Engineer: A lone tryptophan sits in a mostly helical patch of our target, an orphan protein from Pseudoalteromonadaceae, and the binder is a nanobody directed at that patch.

The target sequence is: MSDIQFLNVDLEIESKQDIAQLVSDLGKSAMVLHYDKDETRQLARIEANIDVTSPDSAINHLCELIESCSRNALKQWLTCTKRTFDIGFQSGRNPKCFNQALHADTLLRISAIGAGIEITLYPVE

The starting nanobody is: QVQLVESGGGVVQPGRSLRLSCAASGFWDLYMSAGWYRQAPGKQRELVASIFVSGGTTNYADSVKGRFTISRDNSKNTMYLQMNSLKPEDTAVYYCATLAVSGNQLELYWGQGTQVTVSS

Co-folded model of the target and the binder:
């Protein structure tokens, strides 16, 4: 029986245009979990490759990587139809109350780069 | 180098409207986002409204949602904040800001601010 815990944050991106430079730039400092492309769309999932302990710290790290991308990668970012930080949690029965926060400055940073938030709860067993 | 100049501030009575403008000039390759922030005396600067240039997604502070509208005229490189139903608690210096590439780096550029005072 698992306890509730934060797992990691994945950056999910999708575009109808090429994002190879964006994925390459992010991959220099983050883990590219997968990158799929065909003639109609490209999509990727990227995760911080540092030890993160909270959604807030993970998102701030990923934001820094995005903000530090090359000019061409930033142009590709702007073409994306999906820009989402997916916060992953393991479900569990304990503790009875489990809180994780995003600070106000983090929310501003997310909005400034046109990104959104999703939450994924993984079942027990 | 990006330069931002705010205009449209002033003193108004509660319930009235103001429209702030932020004119961008100088040199840049790429806009990422733009926004309005405000700072009341003795308080921290806070986001009021933002707009992401691609797709036009907007975000608003809860305290202004439904009263303020951010918009952008790309042909004039000007961003606006329409402020309706103004309240005394809206009194602050309002700053425009833009996240943009000028040269090789993504940077946050700020205007010098314009005062808005809402009082009877």
């Amino acid at each position: 029986m698992s306890d509730i815990q934060f797992l990691n944050v994945d950056l999910e991106i999708e575009s109808k245009q090429d994002i190879a430079q964006l994925v390459s730039d992010l991959g220099k400092s983050a883990m590219v979990l997968h990158y799929d492309k065909d003639e109609t769309r490209q999509l990727a999932r990227i995760e911080a490759n540092i030890d993160v302990t909270s959604p807030d710290s993970a998102i701030n790290h990923l934001c820094e990587l995005i903000e530090s991308c090359s000019r061409n990668a930033l142009k590709q970012w702007l073409t994306c139809t999906k820009r989402t930080f997916d916060i992953g949690f393991q479900s569990g029965r304990n503790p009875k109350c489990f809180n994780q926060a995003l600070h106000a400055d983090t929310l501003l940073r997310i909005s400034a780069i046109g990104a959104g938030i999703e939450i994924t709860l993984y079942p027990v067993e | 180098q990006v330069q931002l100049v705010e205009s449209g501030g002033g003193v108004v009575q509660p319930g009235r409207s103001l429209r702030l403008s932020c004119a961008a000039s100088g040199f840049w390759d790429l806009y990422m986002s733009a926004g309005w922030y405000r700072q009341a005396p003795g308080k921290q600067r806070e986001l009021v409204a933002s707009i992401f240039v691609s797709g036009g997604t907007t975000n608003y502070a809860d305290s202004v949602k439904g009263r303020f509208t951010i918009s952008r005229d790309n042909s004039k490189n000007t961003m606006y904040l329409q402020m309706n139903s103004l309240k005394p608690e809206d009194t602050a210096v309002y700053y425009c800001a833009t996240l943009a590439v000028s040269g090789n780096q993504l940077e946050l550029y700020w205007g010098q601010g314009t005062q808005v005072t809402v009082s009877s």

How do they meet?

Analyst: The target offers a hydrophobic surface of L74, W77, L78, A112 and I113, with charged E67, R71 and K75 nearby, and all three binder CDRs reach the site. Numbering runs sequentially along each chain and follows no antibody scheme. Every structure and outcome here is computed, and none has been confirmed by experiment.

Engineer: What does the binder mutation S54A do?

Analyst: Predicted binding is stronger, and this variant becomes the current lead. In CDR2, the serine rests against target L78 and hydrogen bonds to its backbone. Alanine gives up that bond and only grazes target L78 and R83, while binder L106 loses contact with target L74. These contacts don't explain the gain.

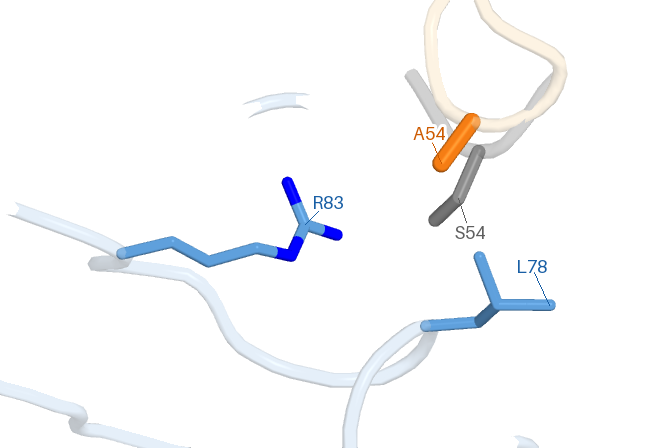
Binder mutation S54A, with the old side chain in gray, the new one in orange, and target L78 and R83 in blue. The close-ups each come from a single predicted structure, whose polar contacts are dashed; the discussion ignores those that don't recur across predictions.

Engineer: And F52L, in the same loop?

Analyst: That brings a large predicted loss, so F52 stays. Its ring lies against target L78, R83, A112, I113 and G114, whereas the leucine variant cannot be placed reliably on the target. Leucine is also hydrophobic, which suggests that this spot needs the breadth of a flat ring.

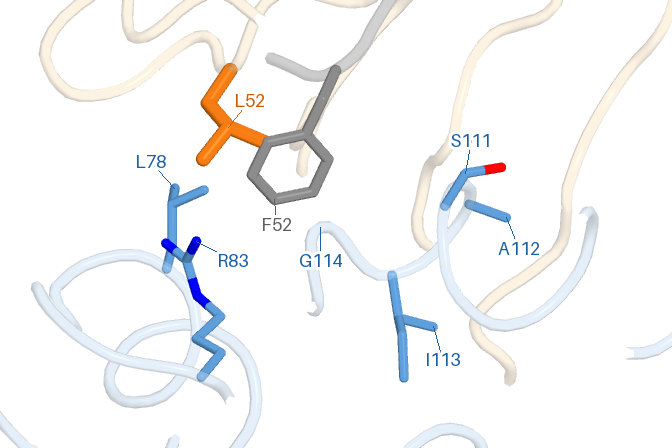
Binder F52L among target L78, R83, S111, A112, I113 and G114.

Engineer: How does L30V in CDR1 fare?

Analyst: It gives a predicted gain and is carried forward. Leucine touches target L74 and L78; valine keeps L74 and trades L78 for R71 and K75. Binder V53 also comes away from target L78. The shorter, branched side chain may fit better against the hydrocarbon stems of those basic residues.

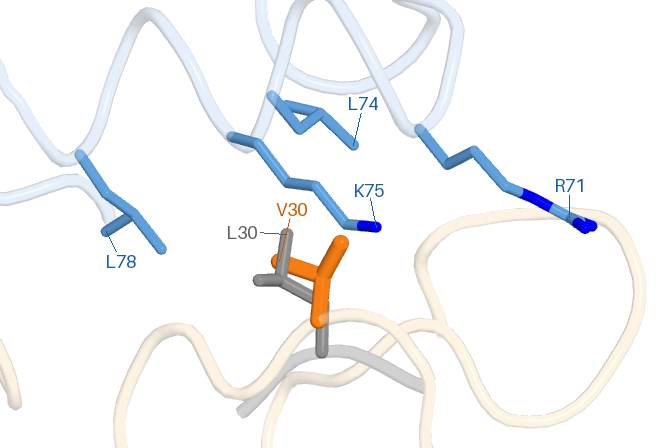
Binder L30V beside target R71, L74, K75 and L78.

Engineer: What about Y31E next door?

Analyst: Predicted binding is stronger, so E31 joins the current lead. Tyrosine and glutamate both just brush target L78, but binder D29, already paired with target R71, gains a salt bridge to K75. The benefit may therefore be indirect, through how CDR1 settles.

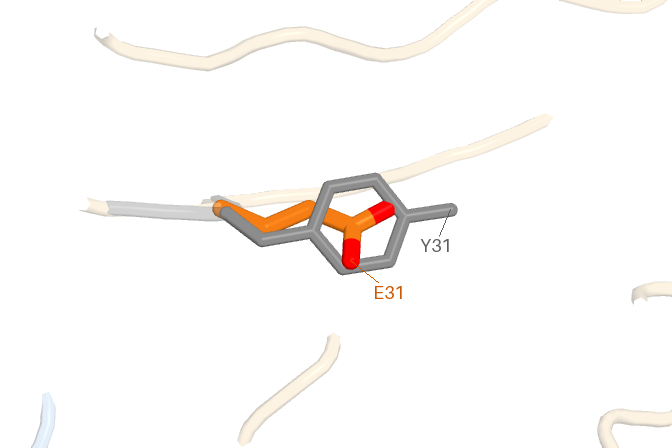
Binder Y31E, with no target residue near enough to draw.

Engineer: What happens with A54W?

Analyst: Predicted binding is much weaker, and alanine is kept. Either side chain contacts target L78 in this background, but with tryptophan, binder V30 loses its contact with target R71. Since alanine outranks both serine and tryptophan, this CDR2 position seems to suit something small and nonpolar.

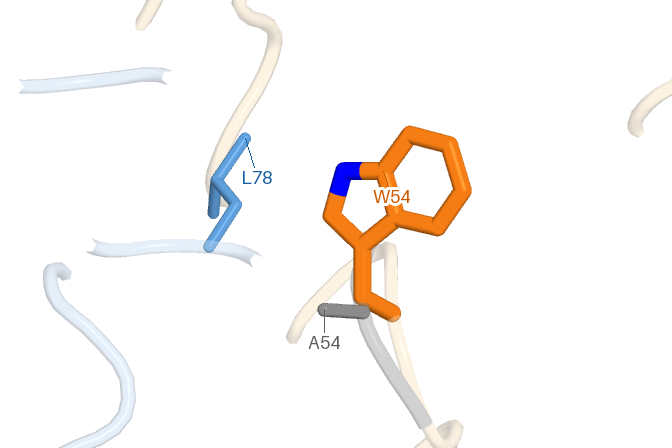
Binder A54W next to target L78.

Engineer: How about the pair D29Y/V101Y?

Analyst: Together they cause a large predicted loss, and neither is kept. In the current lead, D29 in CDR1 forms salt bridges with target R71 and K75, and V101 in CDR3 skims target R71 and L74. The double mutant has no dependable modelled arrangement. Losing the charge or adding bulk could be responsible, and this step cannot separate the mutations.

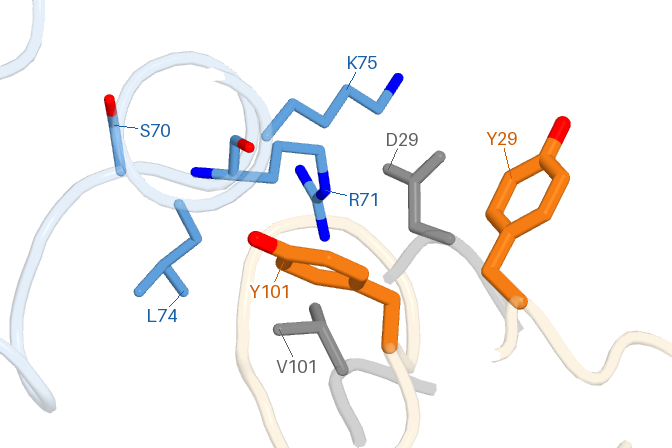
Binder D29Y/V101Y laid onto the earlier design's pose, near target S70, R71, L74 and K75.

Engineer: What comes of V30T?

Analyst: Much weaker predicted binding, so valine remains. V30 leans on target R71 and K75, and with threonine the binder's placement becomes uncertain. The two side chains have nearly the same shape, with a hydroxyl replacing a methyl, so polarity is the likely problem. A hydroxyl is costly to shield from water unless it finds a hydrogen bond partner.

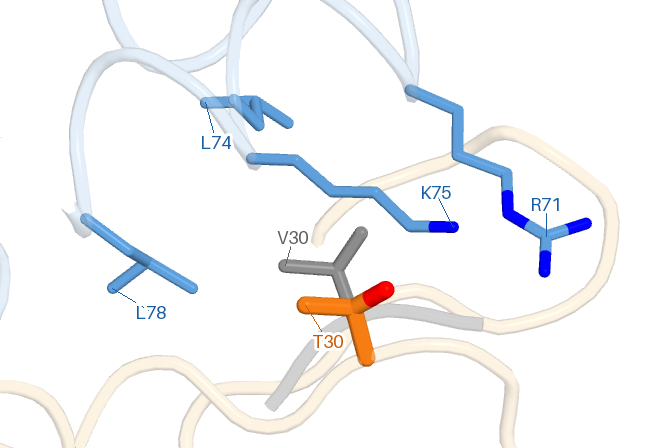
Binder V30T alongside target R71, L74, K75 and L78.

Engineer: And D29E?

Analyst: Predicted binding is essentially unchanged, and the current lead keeps D29. Aspartate pairs with target R71 and K75. The longer glutamate lies along R71 and keeps that salt bridge, but lets go of K75. Either acid appears able to serve this basic edge of the site.

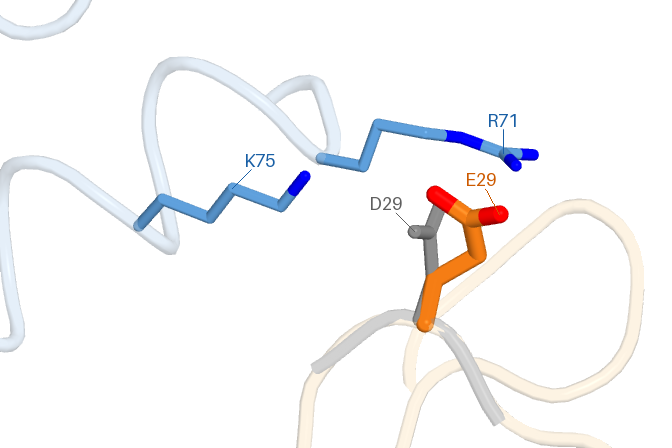
Binder D29E with target R71 and K75.

Engineer: Where does M32L land?

Analyst: It is a predicted loss, so methionine stays. From CDR1, M32 reaches target L74, W77, L78 and I113, while leucine retains only L74 and I113. Elsewhere, binder V53 regains target L78 and binder D29 loses its bridge to target K75. Methionine's longer, flexible chain probably reaches parts of this hydrophobic surface that branched leucine cannot.

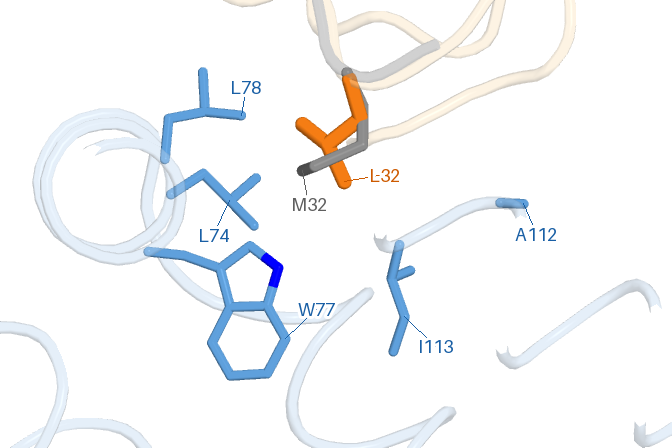
Binder M32L amid target L74, W77, L78, A112 and I113.

Engineer: What does F52L do on the current lead?

Analyst: Predicted binding is again far weaker, and F52 is retained. The ring covers target L78, R83, I113 and G114, and leucine leaves no trustworthy model of the complex. The same result in two backgrounds suggests that the CDR1 mutations do not relieve the need for this ring.

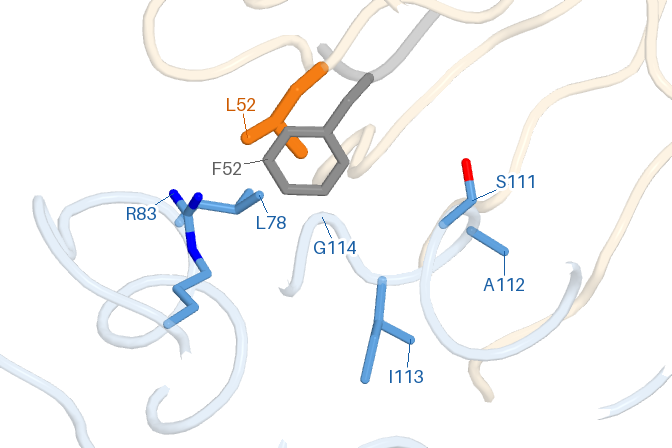
Binder F52L shown with target L78, R83, S111, A112, I113 and G114.

Engineer: And L99W, in CDR3?

Analyst: That weakens predicted binding and is set aside. Leucine contacts target A112, and tryptophan extends to E67 and I113 as well. However, binder S33 loses its hydrogen bond to the target A112 backbone, and binder V30 and M32 part from target R71 and L74, respectively. The bulky indole seems to win its contacts by displacing CDR1.

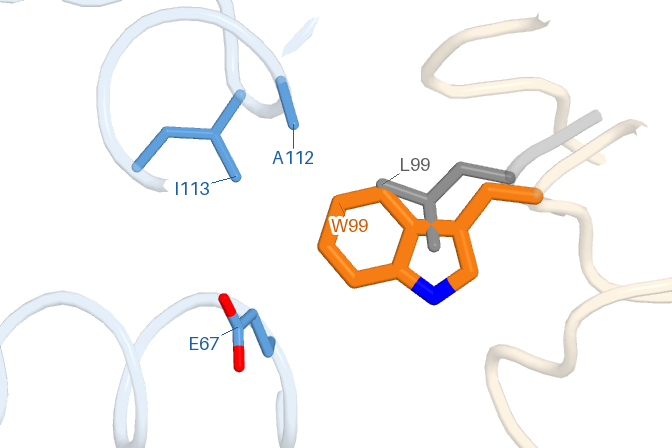
Binder L99W near target E67, A112 and I113.

Engineer: What is the result of S33L/L106H?

Analyst: A large predicted loss, which leaves the current lead as it is. Binder S33 nestles against target A112 and hydrogen bonds to its backbone, while L106 in CDR3 lies against target E67 and L74. With both replaced, the binder has no well-defined position. Leucine cannot make serine's side-chain bond and histidine is more polar than leucine, so either could contribute.

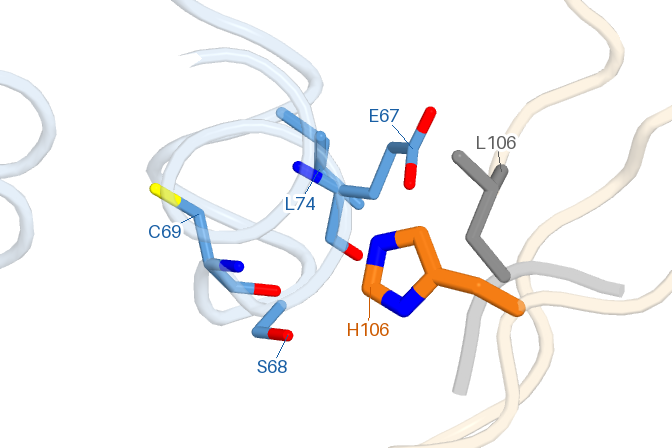
Binder L106H, with the variant laid onto the earlier design's pose, by target E67, S68, C69 and L74.

Engineer: How does A34S compare?

Analyst: Predicted binding stays about level, and alanine is kept. Neither residue at this CDR1 position makes a consistent contact with the target. Binder V53 picks up target L78, and binder D29 drops its bridge to target K75. As with D29E, that particular bridge looks dispensable.

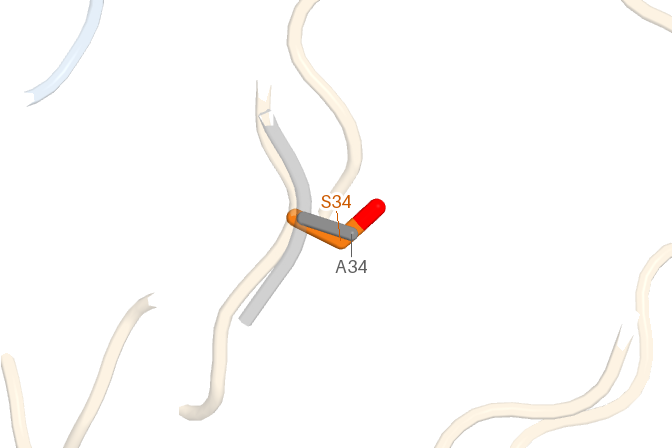
Binder A34S, with no target residue close enough to show.

Engineer: What about D29N?

Analyst: Predicted binding becomes far weaker, so D29 stays. Aspartate bridges to target R71 and K75, whereas the asparagine variant cannot be positioned with confidence. Asparagine is about the same size but neutral, and glutamate is tolerated, so negative charge is probably what matters. That also fits the D29Y/V101Y result.

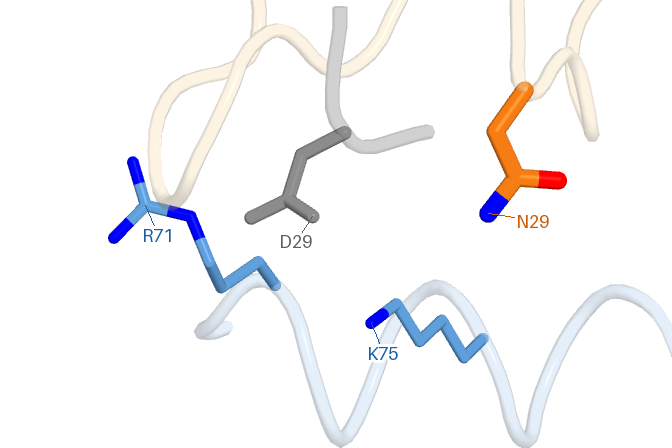
Binder D29N laid onto the earlier design's pose, beside target R71 and K75.

Engineer: And L106H alone?

Analyst: The predicted loss is large, and leucine is retained. Its contacts with target E67 and L74 give way to an uncertain complex. Leucine likely suits target L74 and the hydrocarbon part of E67 better than a polar ring does. This mutation could account for the S33L/L106H result by itself, leaving the effect of S33L unknown.

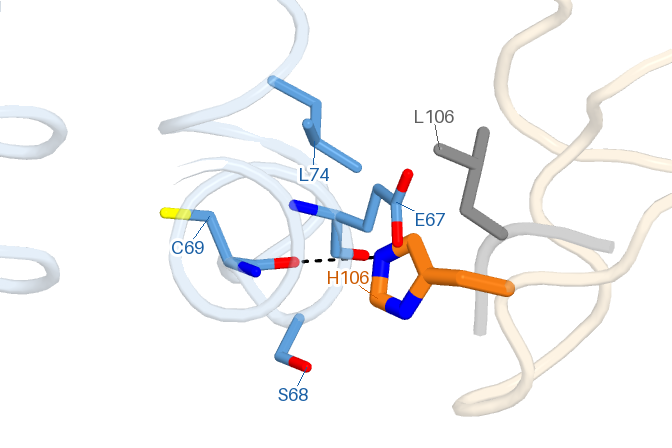
Binder L106H with target E67, S68, C69 and L74.

Engineer: What do the binder mutations E31I/L108Y do?

Analyst: They give a predicted gain, and both enter the current lead. In CDR1, isoleucine only brushes target L78, as glutamate does. In CDR3, binder L108 has no persistent target contact, and tyrosine there just reaches target A112. Such light contacts don't explain the gain, and neither mutation can be credited alone.

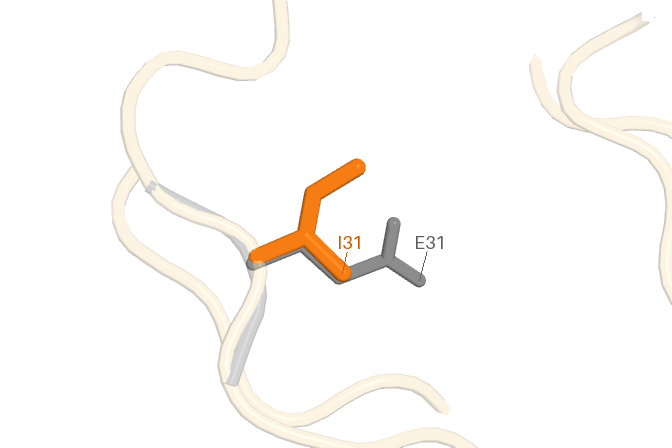
Binder E31I, with no target residue within drawing range.

Engineer: How does S33Y fare?

Analyst: Predicted binding is much weaker, so serine stays. Tyrosine still touches target A112 but lacks serine's hydrogen bond to that backbone, and neighboring binder M32 loses target L74. Tyrosine's hydroxyl sits at the far end of a large ring, probably too far out to replace that of serine.

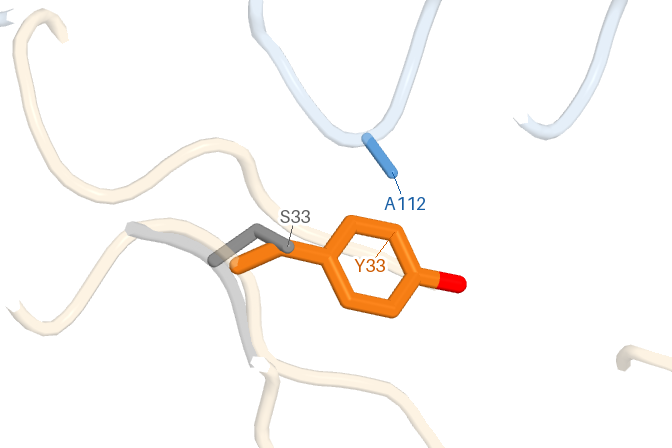
Binder S33Y next to target A112.

Engineer: Which design ranks highest overall?

Analyst: The one carrying L30V/Y31I/S54A/L108Y relative to the start. Its predicted binding is far stronger than the starting design's, and its interface is modelled with confidence.

Its sequence is: QVQLVESGGGVVQPGRSLRLSCAASGFWDVIMSAGWYRQAPGKQRELVASIFVAGGTTNYADSVKGRFTISRDNSKNTMYLQMNSLKPEDTAVYYCATLAVSGNQLEYYWGQGTQVTVSS

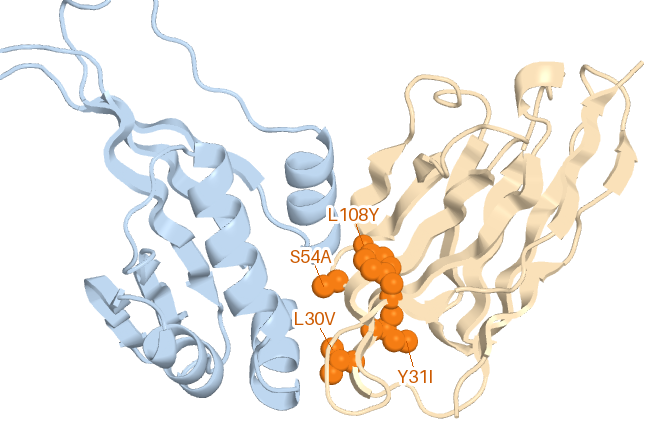
The whole final complex, with the target in pale blue, the binder in pale orange, and side chains that differ from the start as orange spheres.

Engineer: So what does this target want from a binder?

Analyst: The predictions favor a hydrophobic center, with flexible binder M32 across target L74, W77, L78 and I113, and aromatic binder F52 over target L78, R83, I113 and G114. Beside target R71 and K75, they favor an acid at binder position 29 and a compact, nonpolar valine at 30. Small side chains suit binder position 33, where serine bonds to the target A112 backbone, and 54, where alanine meets target L78. In CDR3, leucines are preferred at 99, against target A112, and at 106, against target E67 and L74, while the backbone of binder G103 hydrogen bonds to target R71. Binder I31 and Y108 are supported only as a pair.

On the binder, the predictions argue against removing the charge at 29, placing polar residues at 30 or 106, substituting leucine at 32 or 52, and putting large aromatic rings at 33, 54 or 99.